The target is an insertion element IS402-like domain-containing protein from Candidatus Roizmanbacteria, or possibly one domain of it. The binder is a nanobody, numbered sequentially along its chain rather than by an antibody scheme.

Target sequence: MYDITKLVSKKVFEKLIKLLPTPKQQRRGRKRIGKKALLNGILQVLVNGVVWRKVTYCGCGYASCWRYFQELQRRGKLKLI

Starting nanobody: QVQLVESGGGLVQAGGSLRLSCAASGLTSSYNLLGWFRQAPGKEREFVAAIIFGEVISYADSVKGRFTISRDNSKNTQYLQMNSLKPEDTAVYYCAAVAPSRSPYGGAISYWGQGTQVTVSS

The two are predicted to dock like this:
């Protein structure tokens, strides 16, 4: 498994979760992809350089994490530097 | 293109302090992680400190309580204040700016400075 724990501790992860909006996703296969799974996928890309298509443990696949990130950027929810 | 320039490294005695700076220029897109990494001779590069999404700060366990990362938005510069330095902090320190690719076929887009040497003598 991708090891983000060296950069992102449990405490840091929880802080990041609080920054992010609830996903707009309307998938109702009796469950909804939570922010934790989506953030985990985003961090695999951001921290370890994993390509989006290779992201693991993102709920129903990498595409949900990629779309959530694209939506965050489109709406200006991530800090610009 | 994006350029990152580190400064502030040098030789210091154990217990001393240094302040590293990372000046960024040419930023034409958003970056979601700004951070410091280091590499000692014969070792793999390791994480030191980062500001994630412009707000959340993370430190490696080995530097917590001794190092402080900060940013001056008016100067587009980030800093690493290093206190209580130890010989094991000896390394080349790198500044990095990272953002995920917008393409699903890409990964992270990262820029790295050339590094600044920090040497801590006992």
């Amino acid at each position: 498994m991708y090891d983000i724990t060296k950069l992102v501790s449990k405490k840091v992860f929880e802080k990041l979760i609080k920054l992010l909006p609830t996903p707009k996703q309307q998938r109702r296969g009796r469950k909804r992809i939570g922010k934790k799974a989506l953030l985990n996928g985003i961090l695999q890309v951001l921290v370890n350089g994993v390509v989006w298509r290779k992201v693991t443990y993102c709920g129903c696949g990498y595409a949900s994490c990629w779309r959530y990130f694209q939506e965050l950027q489109r709406r200006g929810k991530l800090k610009l530097i | 293109q994006v350029q990152l320039v580190e400064s502030g490294g040098g030789l210091v005695q154990a217990g001393g302090s240094l302040r590293l700076s990372c000046a960024a220029s040419g930023l034409t897109s958003s970056y979601n992680l700004l951070g410091w990494f280091r590499q000692a001779p014969g070792k793999e590069r390791e994480f030191v400190a980062a500001i994630i999404f412009g707000e959340v700060i993370s430190y490696a366990d080995s530097v917590k309580g001794r190092f402080t990362i900060s940013r001056d938005n008016s100067k587009n510069t980030q800093y690493l204040q290093m206190n209580s330095l130890k010989p094991e902090d000896t390394a080349v320190y790198y500044c990095a700016a990272v953002a995920p690719s917008r393409s699903p076929y890409g990964g992270a887009i990262s820029y790295w400075g050339q590094g600044t040497q920090v040497t801590v003598s006992s």

The site is largely helical and hydrophobic. The target's helices present Val12, Leu16, Leu19, Leu46, Val47, Trp52, Trp66 and Phe69, and its C-terminal loop adds Leu78 to Ile81. All structures and outcomes here are computed, so "stronger" and "weaker" describe predicted interface quality, untested by experiment. Each mutant is built on and compared with the baseline, the best design so far.

## Mutant 1: S30I, V98R

S30I in CDR1 and V98R in CDR3 together strengthen predicted binding. Val98 only packs against the target's Leu46, whereas Arg98 donates hydrogen bonds to the backbone of Leu46 and Val47. Binder position 30 rests on the target's Leu80 before and after. The new bonds are a plausible cause, though this pair does not isolate them. Both substitutions enter the baseline.

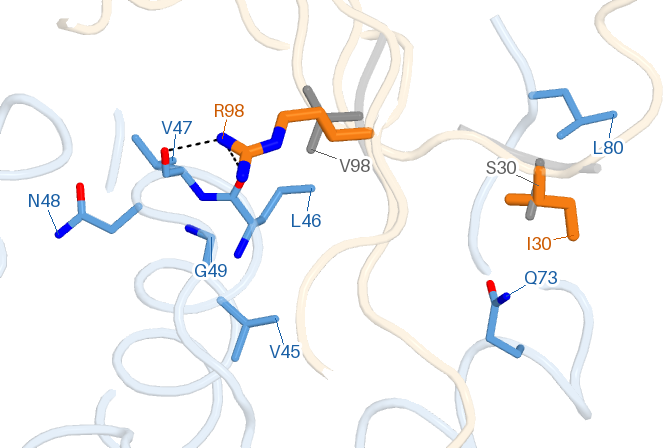
V98R and S30I, with old side chains in gray, new ones in orange and target residues, including Leu46, Val47 and Leu80, in blue. Here and below, any dashes link polar atoms that lie close in one sampled model; the description keeps to bonds found in a majority of the models.

## Mutant 2: G106P

With G106P in CDR3, predicted binding is much weaker. Gly106 forms a backbone-to-backbone hydrogen bond with the target's Trp52, while Pro106 merely grazes the neighbouring Val51. Proline has no amide hydrogen and restricts the backbone, and either property could break this pairing.

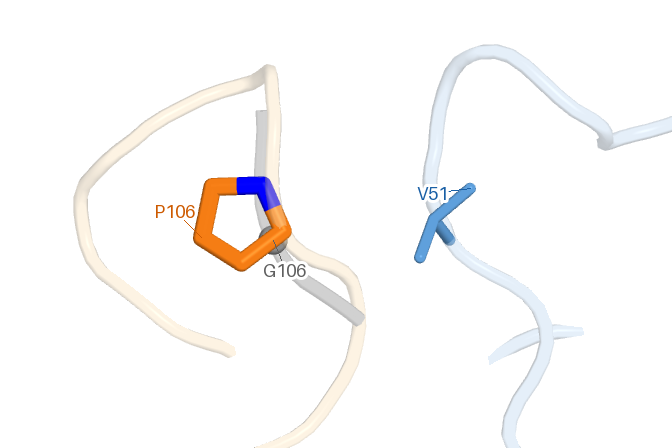
G106P beside the target's Val51.

## Mutant 3: G106P, S110M

Pairing G106P with S110M, also in CDR3, greatly weakens predicted binding. The nanobody cannot be placed reliably, so there are no new contacts to read. Ser110 has no stable target partner in the baseline, and the proline, already harmful alone, may be enough to explain the drop.

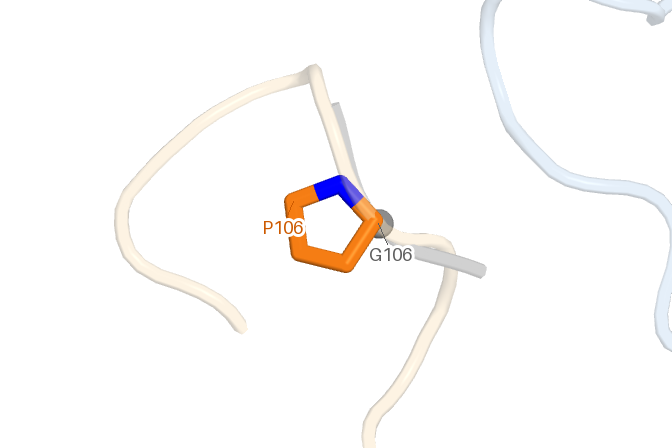
G106P, with no target residue near enough to draw.

## Mutant 4: I52V, R98F

I52V in CDR2 and R98F in CDR3 give much weaker predicted binding. Val52 keeps the isoleucine's contact with the target's Leu16. Phe98 only brushes the target's Leu46, and its ring cannot replace the arginine's hydrogen bonds, which is probably the greater cost.

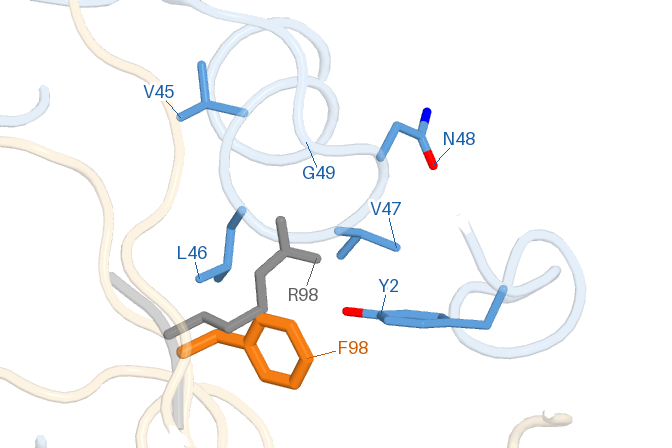
R98F near the target's Tyr2 and Val45 to Gly49.

## Mutant 5: P100A, R102P

The CDR3 substitutions P100A and R102P leave predicted binding essentially unchanged. Ala100 retains the target's Trp52 and Phe69 but gives up Val45 and Leu46. Pro102, like Arg102, hydrogen-bonds to the target's Trp66 through its own backbone, so that bond does not require arginine. The baseline stays as it is.

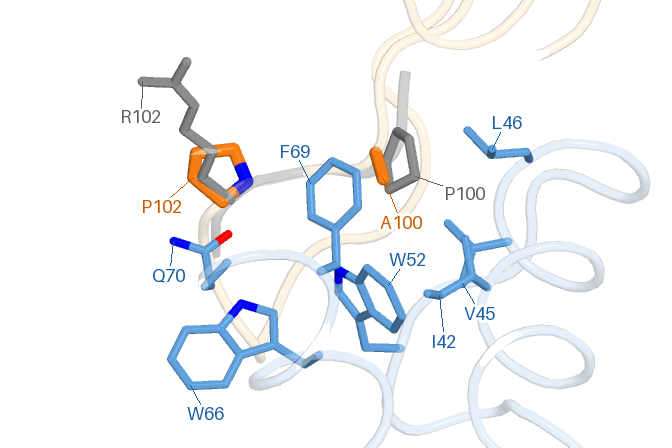
P100A and R102P among the target's Leu46, Trp52, Trp66 and Phe69.

## Mutant 6: E55L

Predicted binding weakens with E55L in CDR2. Leu55 packs against the target's Leu19, which Glu55 hardly reaches. However, the binder's Phe53 loses the target's Leu19 and Leu20, and its Ile52 loses Leu16. The added hydrophobic contact seems to come at the expense of its neighbours' packing.

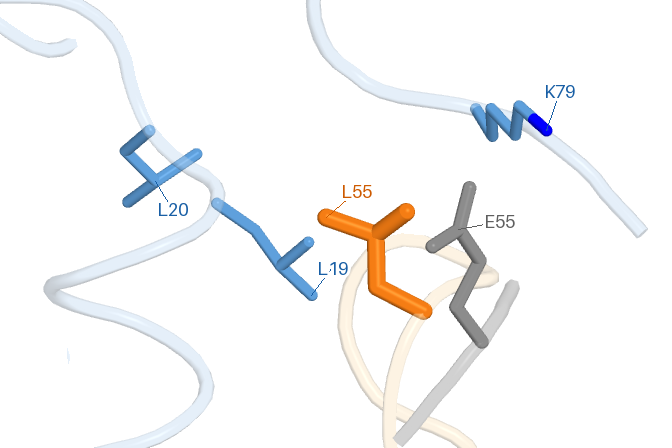
E55L with the target's Leu19, Leu20 and Lys79.

## Mutant 7: N32V, R102P, Y105S

N32V in CDR1, with R102P and Y105S in CDR3, makes predicted binding stronger. Val32 keeps the asparagine's contacts with the target's Leu46 and Phe69 and adds Leu78, a nonpolar setting that should suit valine better than an amide. Pro102 preserves the backbone bond to the target's Trp66, while Ser105 largely gives up the tyrosine's packing against the target's Arg53. All three substitutions are carried forward.

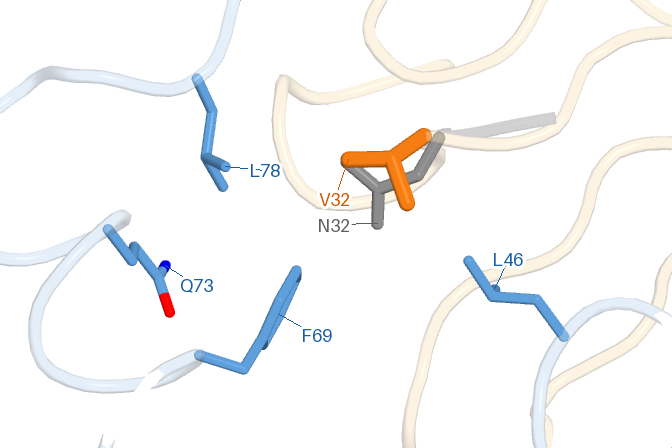
N32V among the target's Leu46, Phe69, Gln73 and Leu78.

## Mutant 8: L27P, G54L, G107Q

L27P, G54L and G107Q, one in each CDR, leave predicted binding far weaker. Pro27 loses a marginal contact with the target's Leu80. Both glycines only skim the target, whereas Leu54 reaches its Leu16, Leu19, Leu20 and Lys77, pairing backbones with the last, and Gln107 meets its Val51 and hydrogen-bonds to its Gly49 backbone. Yet the nanobody shifts, and CDR1 contacts with the target's Phe69 and Leu46 are lost. The added bulk may fit only by displacing the binder.

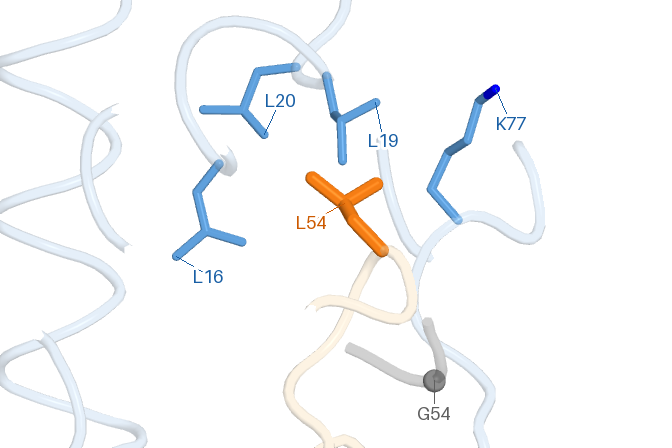
G54L near the target's Leu16, Leu19, Leu20 and Lys77, with the old binder laid onto the new pose.

## Mutant 9: I52L

I52L in CDR2 yields stronger predicted binding. Both isomers pack against the target's Leu16, but with leucine the binder's adjacent Phe53 also contacts it. Moving the branch point away from the backbone may let the two side chains settle better together. Leu52 joins the baseline.

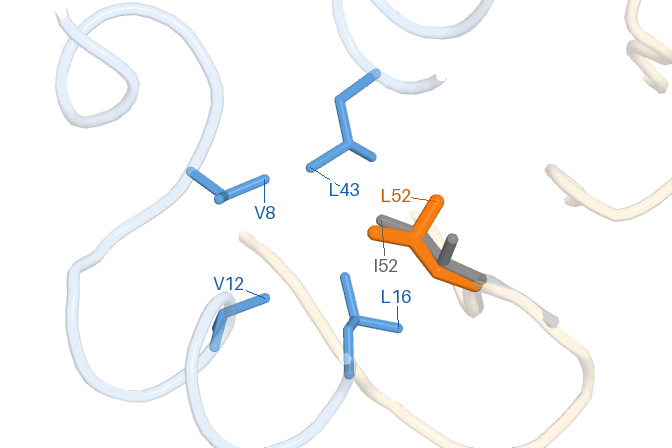
I52L among the target's Val8, Val12, Leu16 and Leu43.

## Mutant 10: R98S, P102D, S103D

Predicted binding is much weaker after R98S, P102D and S103D in CDR3. The short Ser98 lacks the arginine's bonds to the target's Leu46 and Val47. Asp102 keeps the backbone bond to the target's Trp66 and adds a hydrogen bond to Gln73, while binder position 103 remains marginal. The new bond apparently cannot offset the loss of arginine, although the added negative charge may also matter.

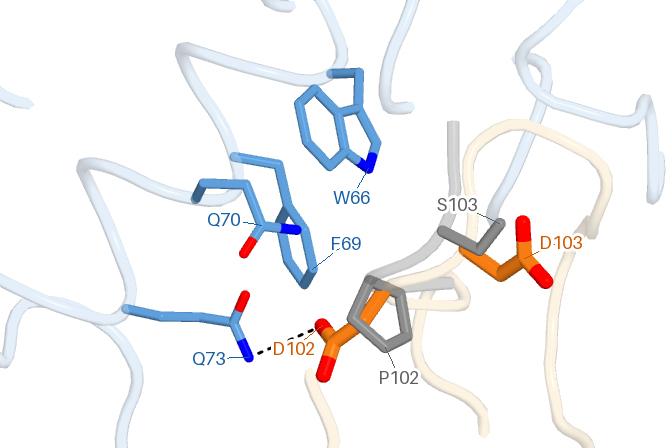
P102D and S103D beside the target's Trp66, Phe69, Gln70 and Gln73.

## Mutant 11: I30V, A99M, P100S

Combining I30V in CDR1 with A99M and P100S in CDR3 sharply weakens predicted binding. Binder position 30 moves from the target's Gln73 to Leu78 and Lys79, and Met99 finds no stable partner. Pro100 packs against the target's Leu46, Trp52 and Phe69, of which Ser100 keeps only Phe69, and the binder's Ser101 loses its backbone bond to Trp52. A polar residue may suit this hydrophobic patch poorly, but its effect is not isolated.

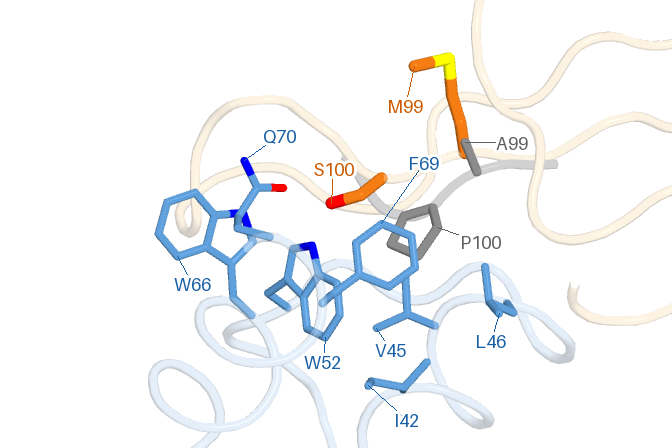
P100S and A99M near the target's Leu46, Trp52, Trp66 and Phe69.

## Mutant 12: R98Y

On its own, R98Y in CDR3 makes predicted binding far weaker. Tyr98 still packs against the target's Leu46, but the hydrogen bonds to the Leu46 and Val47 backbone are gone. This suggests that arginine's long reach and hydrogen-bond donors matter more than bulk, in line with the valine, phenylalanine and serine variants.

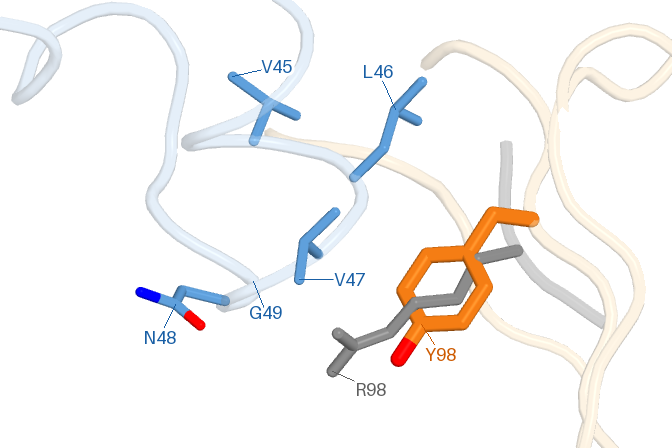
R98Y beside the target's Val45 to Gly49.

## Mutant 13: L52I, F53L, V56N

The CDR2 substitutions L52I, F53L and V56N produce much weaker predicted binding. No dependable arrangement of the complex emerges. In the baseline these positions cover a patch including the target's Val12, Leu16, Leu20, Leu46 and Leu78. Undoing the gain at 52, shrinking 53 and making 56 polar could each erode that coverage.

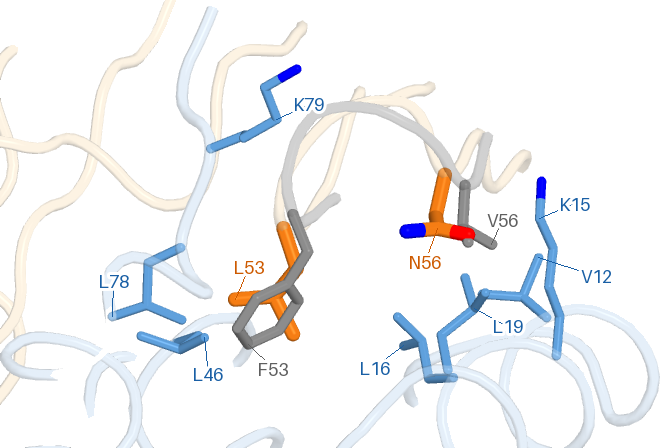
F53L and V56N with target residues including Val12, Leu16, Leu46 and Leu78.

## Mutant 14: S29H

S29H in CDR1 weakens predicted binding. Ser29 lies against the target's Leu78, Lys79 and Leu80, whereas His29 only grazes Ile81 at the target's end. The binder's framework Arg71 also loses its hydrogen bond to the Ile81 backbone. The ring may be too large for the space serine occupies.

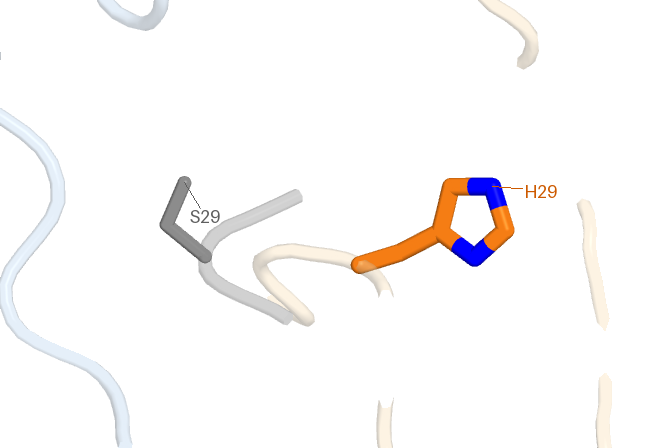
S29H, with the old binder laid onto the new pose and no target residue close enough to draw.

## Mutant 15: L52N

Predicted binding becomes far weaker with L52N in CDR2. Leu52 packs against the target's Leu16, but Asn52 makes no lasting contact. The nanobody shifts, and its Val32 leaves the target's Leu46. Asparagine is close to leucine in size, so its polarity is the likely problem.

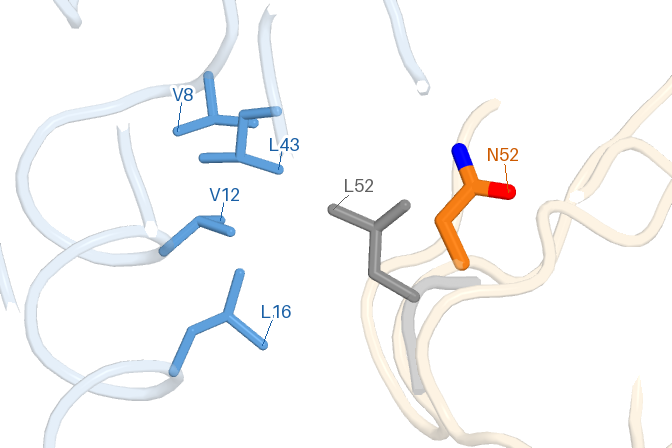
L52N near the target's Val8, Val12, Leu16 and Leu43.

## Mutant 16: L33T, L52F

L33T in CDR1 plus L52F in CDR2 greatly weakens predicted binding. Thr33 gives up the leucine's packing against the target's Leu46 and Val47. Phe52 leaves the target's Leu16 for Val8, Leu43, Leu46 and Val47. The ring's wider reach does not rescue the pair, and either substitution could be responsible.

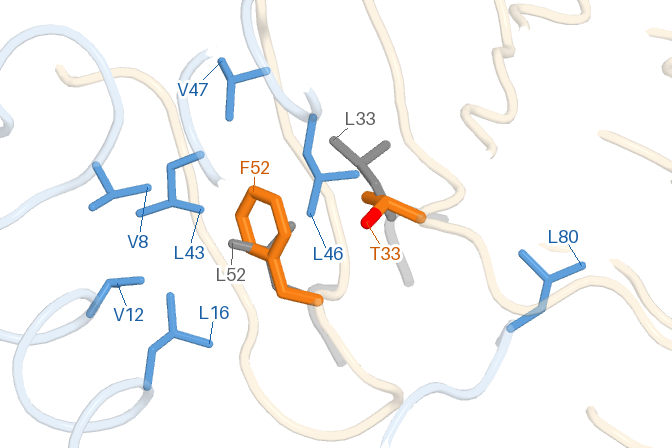
L52F and L33T among target residues including Val8, Leu16, Leu43, Leu46 and Val47.

## Mutant 17: V32N

The CDR1 reversion V32N results in weaker predicted binding. Asn32 still meets the target's Leu46 and Phe69 but no longer Leu78. This isolates one substitution from mutant 7 and supports the inference that a nonpolar side chain fits this cluster better.

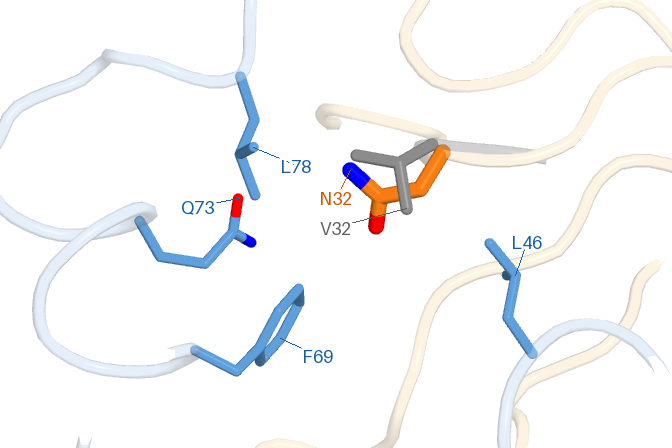
V32N among the target's Leu46, Phe69, Gln73 and Leu78.

## Mutant 18: I57V, G107L

With I57V in CDR2 and G107L in CDR3, predicted binding is much weaker. Binder position 57 scarcely touches the target's Val12 either way. Gly107 skims the target's Val45 and Val50 to Trp52, while Leu107 packs against Val51, and contacts with the target's Gln73, Leu78 and Ile81 are lost elsewhere. As in mutant 8, a side chain at 107 may disturb a close-lying loop, though neither mutant tests it alone.

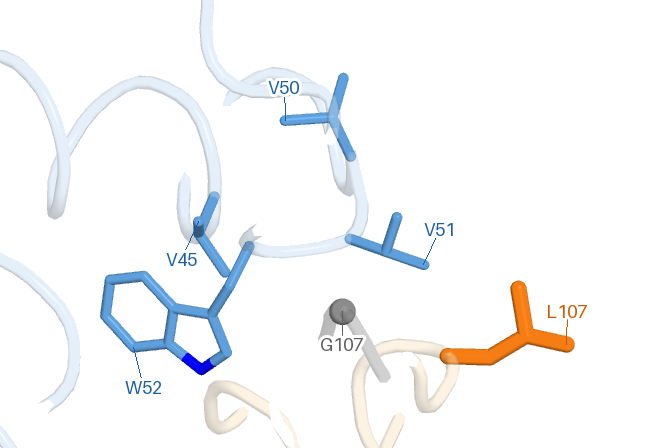
G107L beside the target's Val45, Val50, Val51 and Trp52.

## Mutant 19: L27Y

L27Y in CDR1 leaves predicted binding weaker. Leu27 brushes the target's Leu80, and Tyr27 has no consistent partner. Nearby, the binder's Ser29 loses the target's Leu78, and its Ile30 trades Gln73 for Leu78 and Leu80. These contacts do not clearly explain the result.

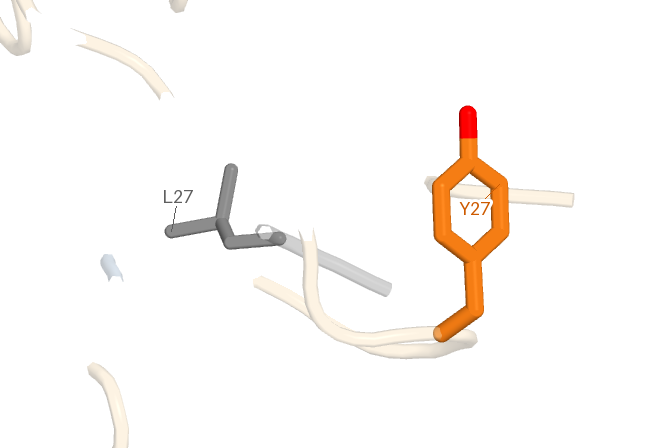
L27Y, with the old binder laid onto the new pose and no target residue within drawing range.

## The resulting design

The best design is mutant 9, which carries S30I, N32V, I52L, V98R, R102P and Y105S. Its predicted binding is far stronger than the starting nanobody's, and its interface is modelled with confidence.

Final sequence: QVQLVESGGGLVQAGGSLRLSCAASGLTSIYVLLGWFRQAPGKEREFVAAILFGEVISYADSVKGRFTISRDNSKNTQYLQMNSLKPEDTAVYYCAARAPSPSPSGGAISYWGQGTQVTVSS

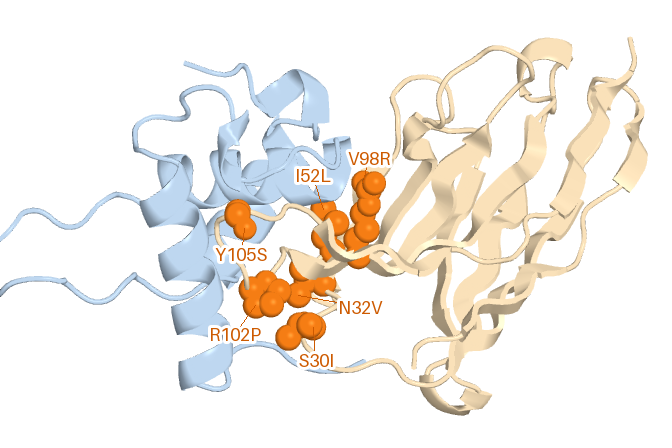
The whole final complex, with the target in pale blue, the binder in pale orange and side chains that differ from the start as orange spheres.

## What the target wants

The predictions favor well-fitted hydrophobic packing combined with hydrogen bonds involving the backbone. Single substitutions give the clearest preferences in the binder: arginine at 98 to bond with the target's Leu46 and Val47 backbone, leucine at 52 against Leu16, valine at 32 among Leu46, Phe69 and Leu78, a small serine at 29 along the C-terminal loop, and glycine at 106 to pair with the Trp52 backbone.

Combined substitutions suggest, less firmly, keeping the binder's Leu33, Phe53 and Val56, a small nonpolar residue at 100, and glycines at 54 and 107. Position 102 bonds through its backbone with every side chain tried.

The predictions disfavor replacing Arg98, polar amides at 32 or 52, proline at 106, and bulkier residues at 27 or 29. They also caution against adding hydrophobic side chains, as at 55, where a new contact can displace existing packing.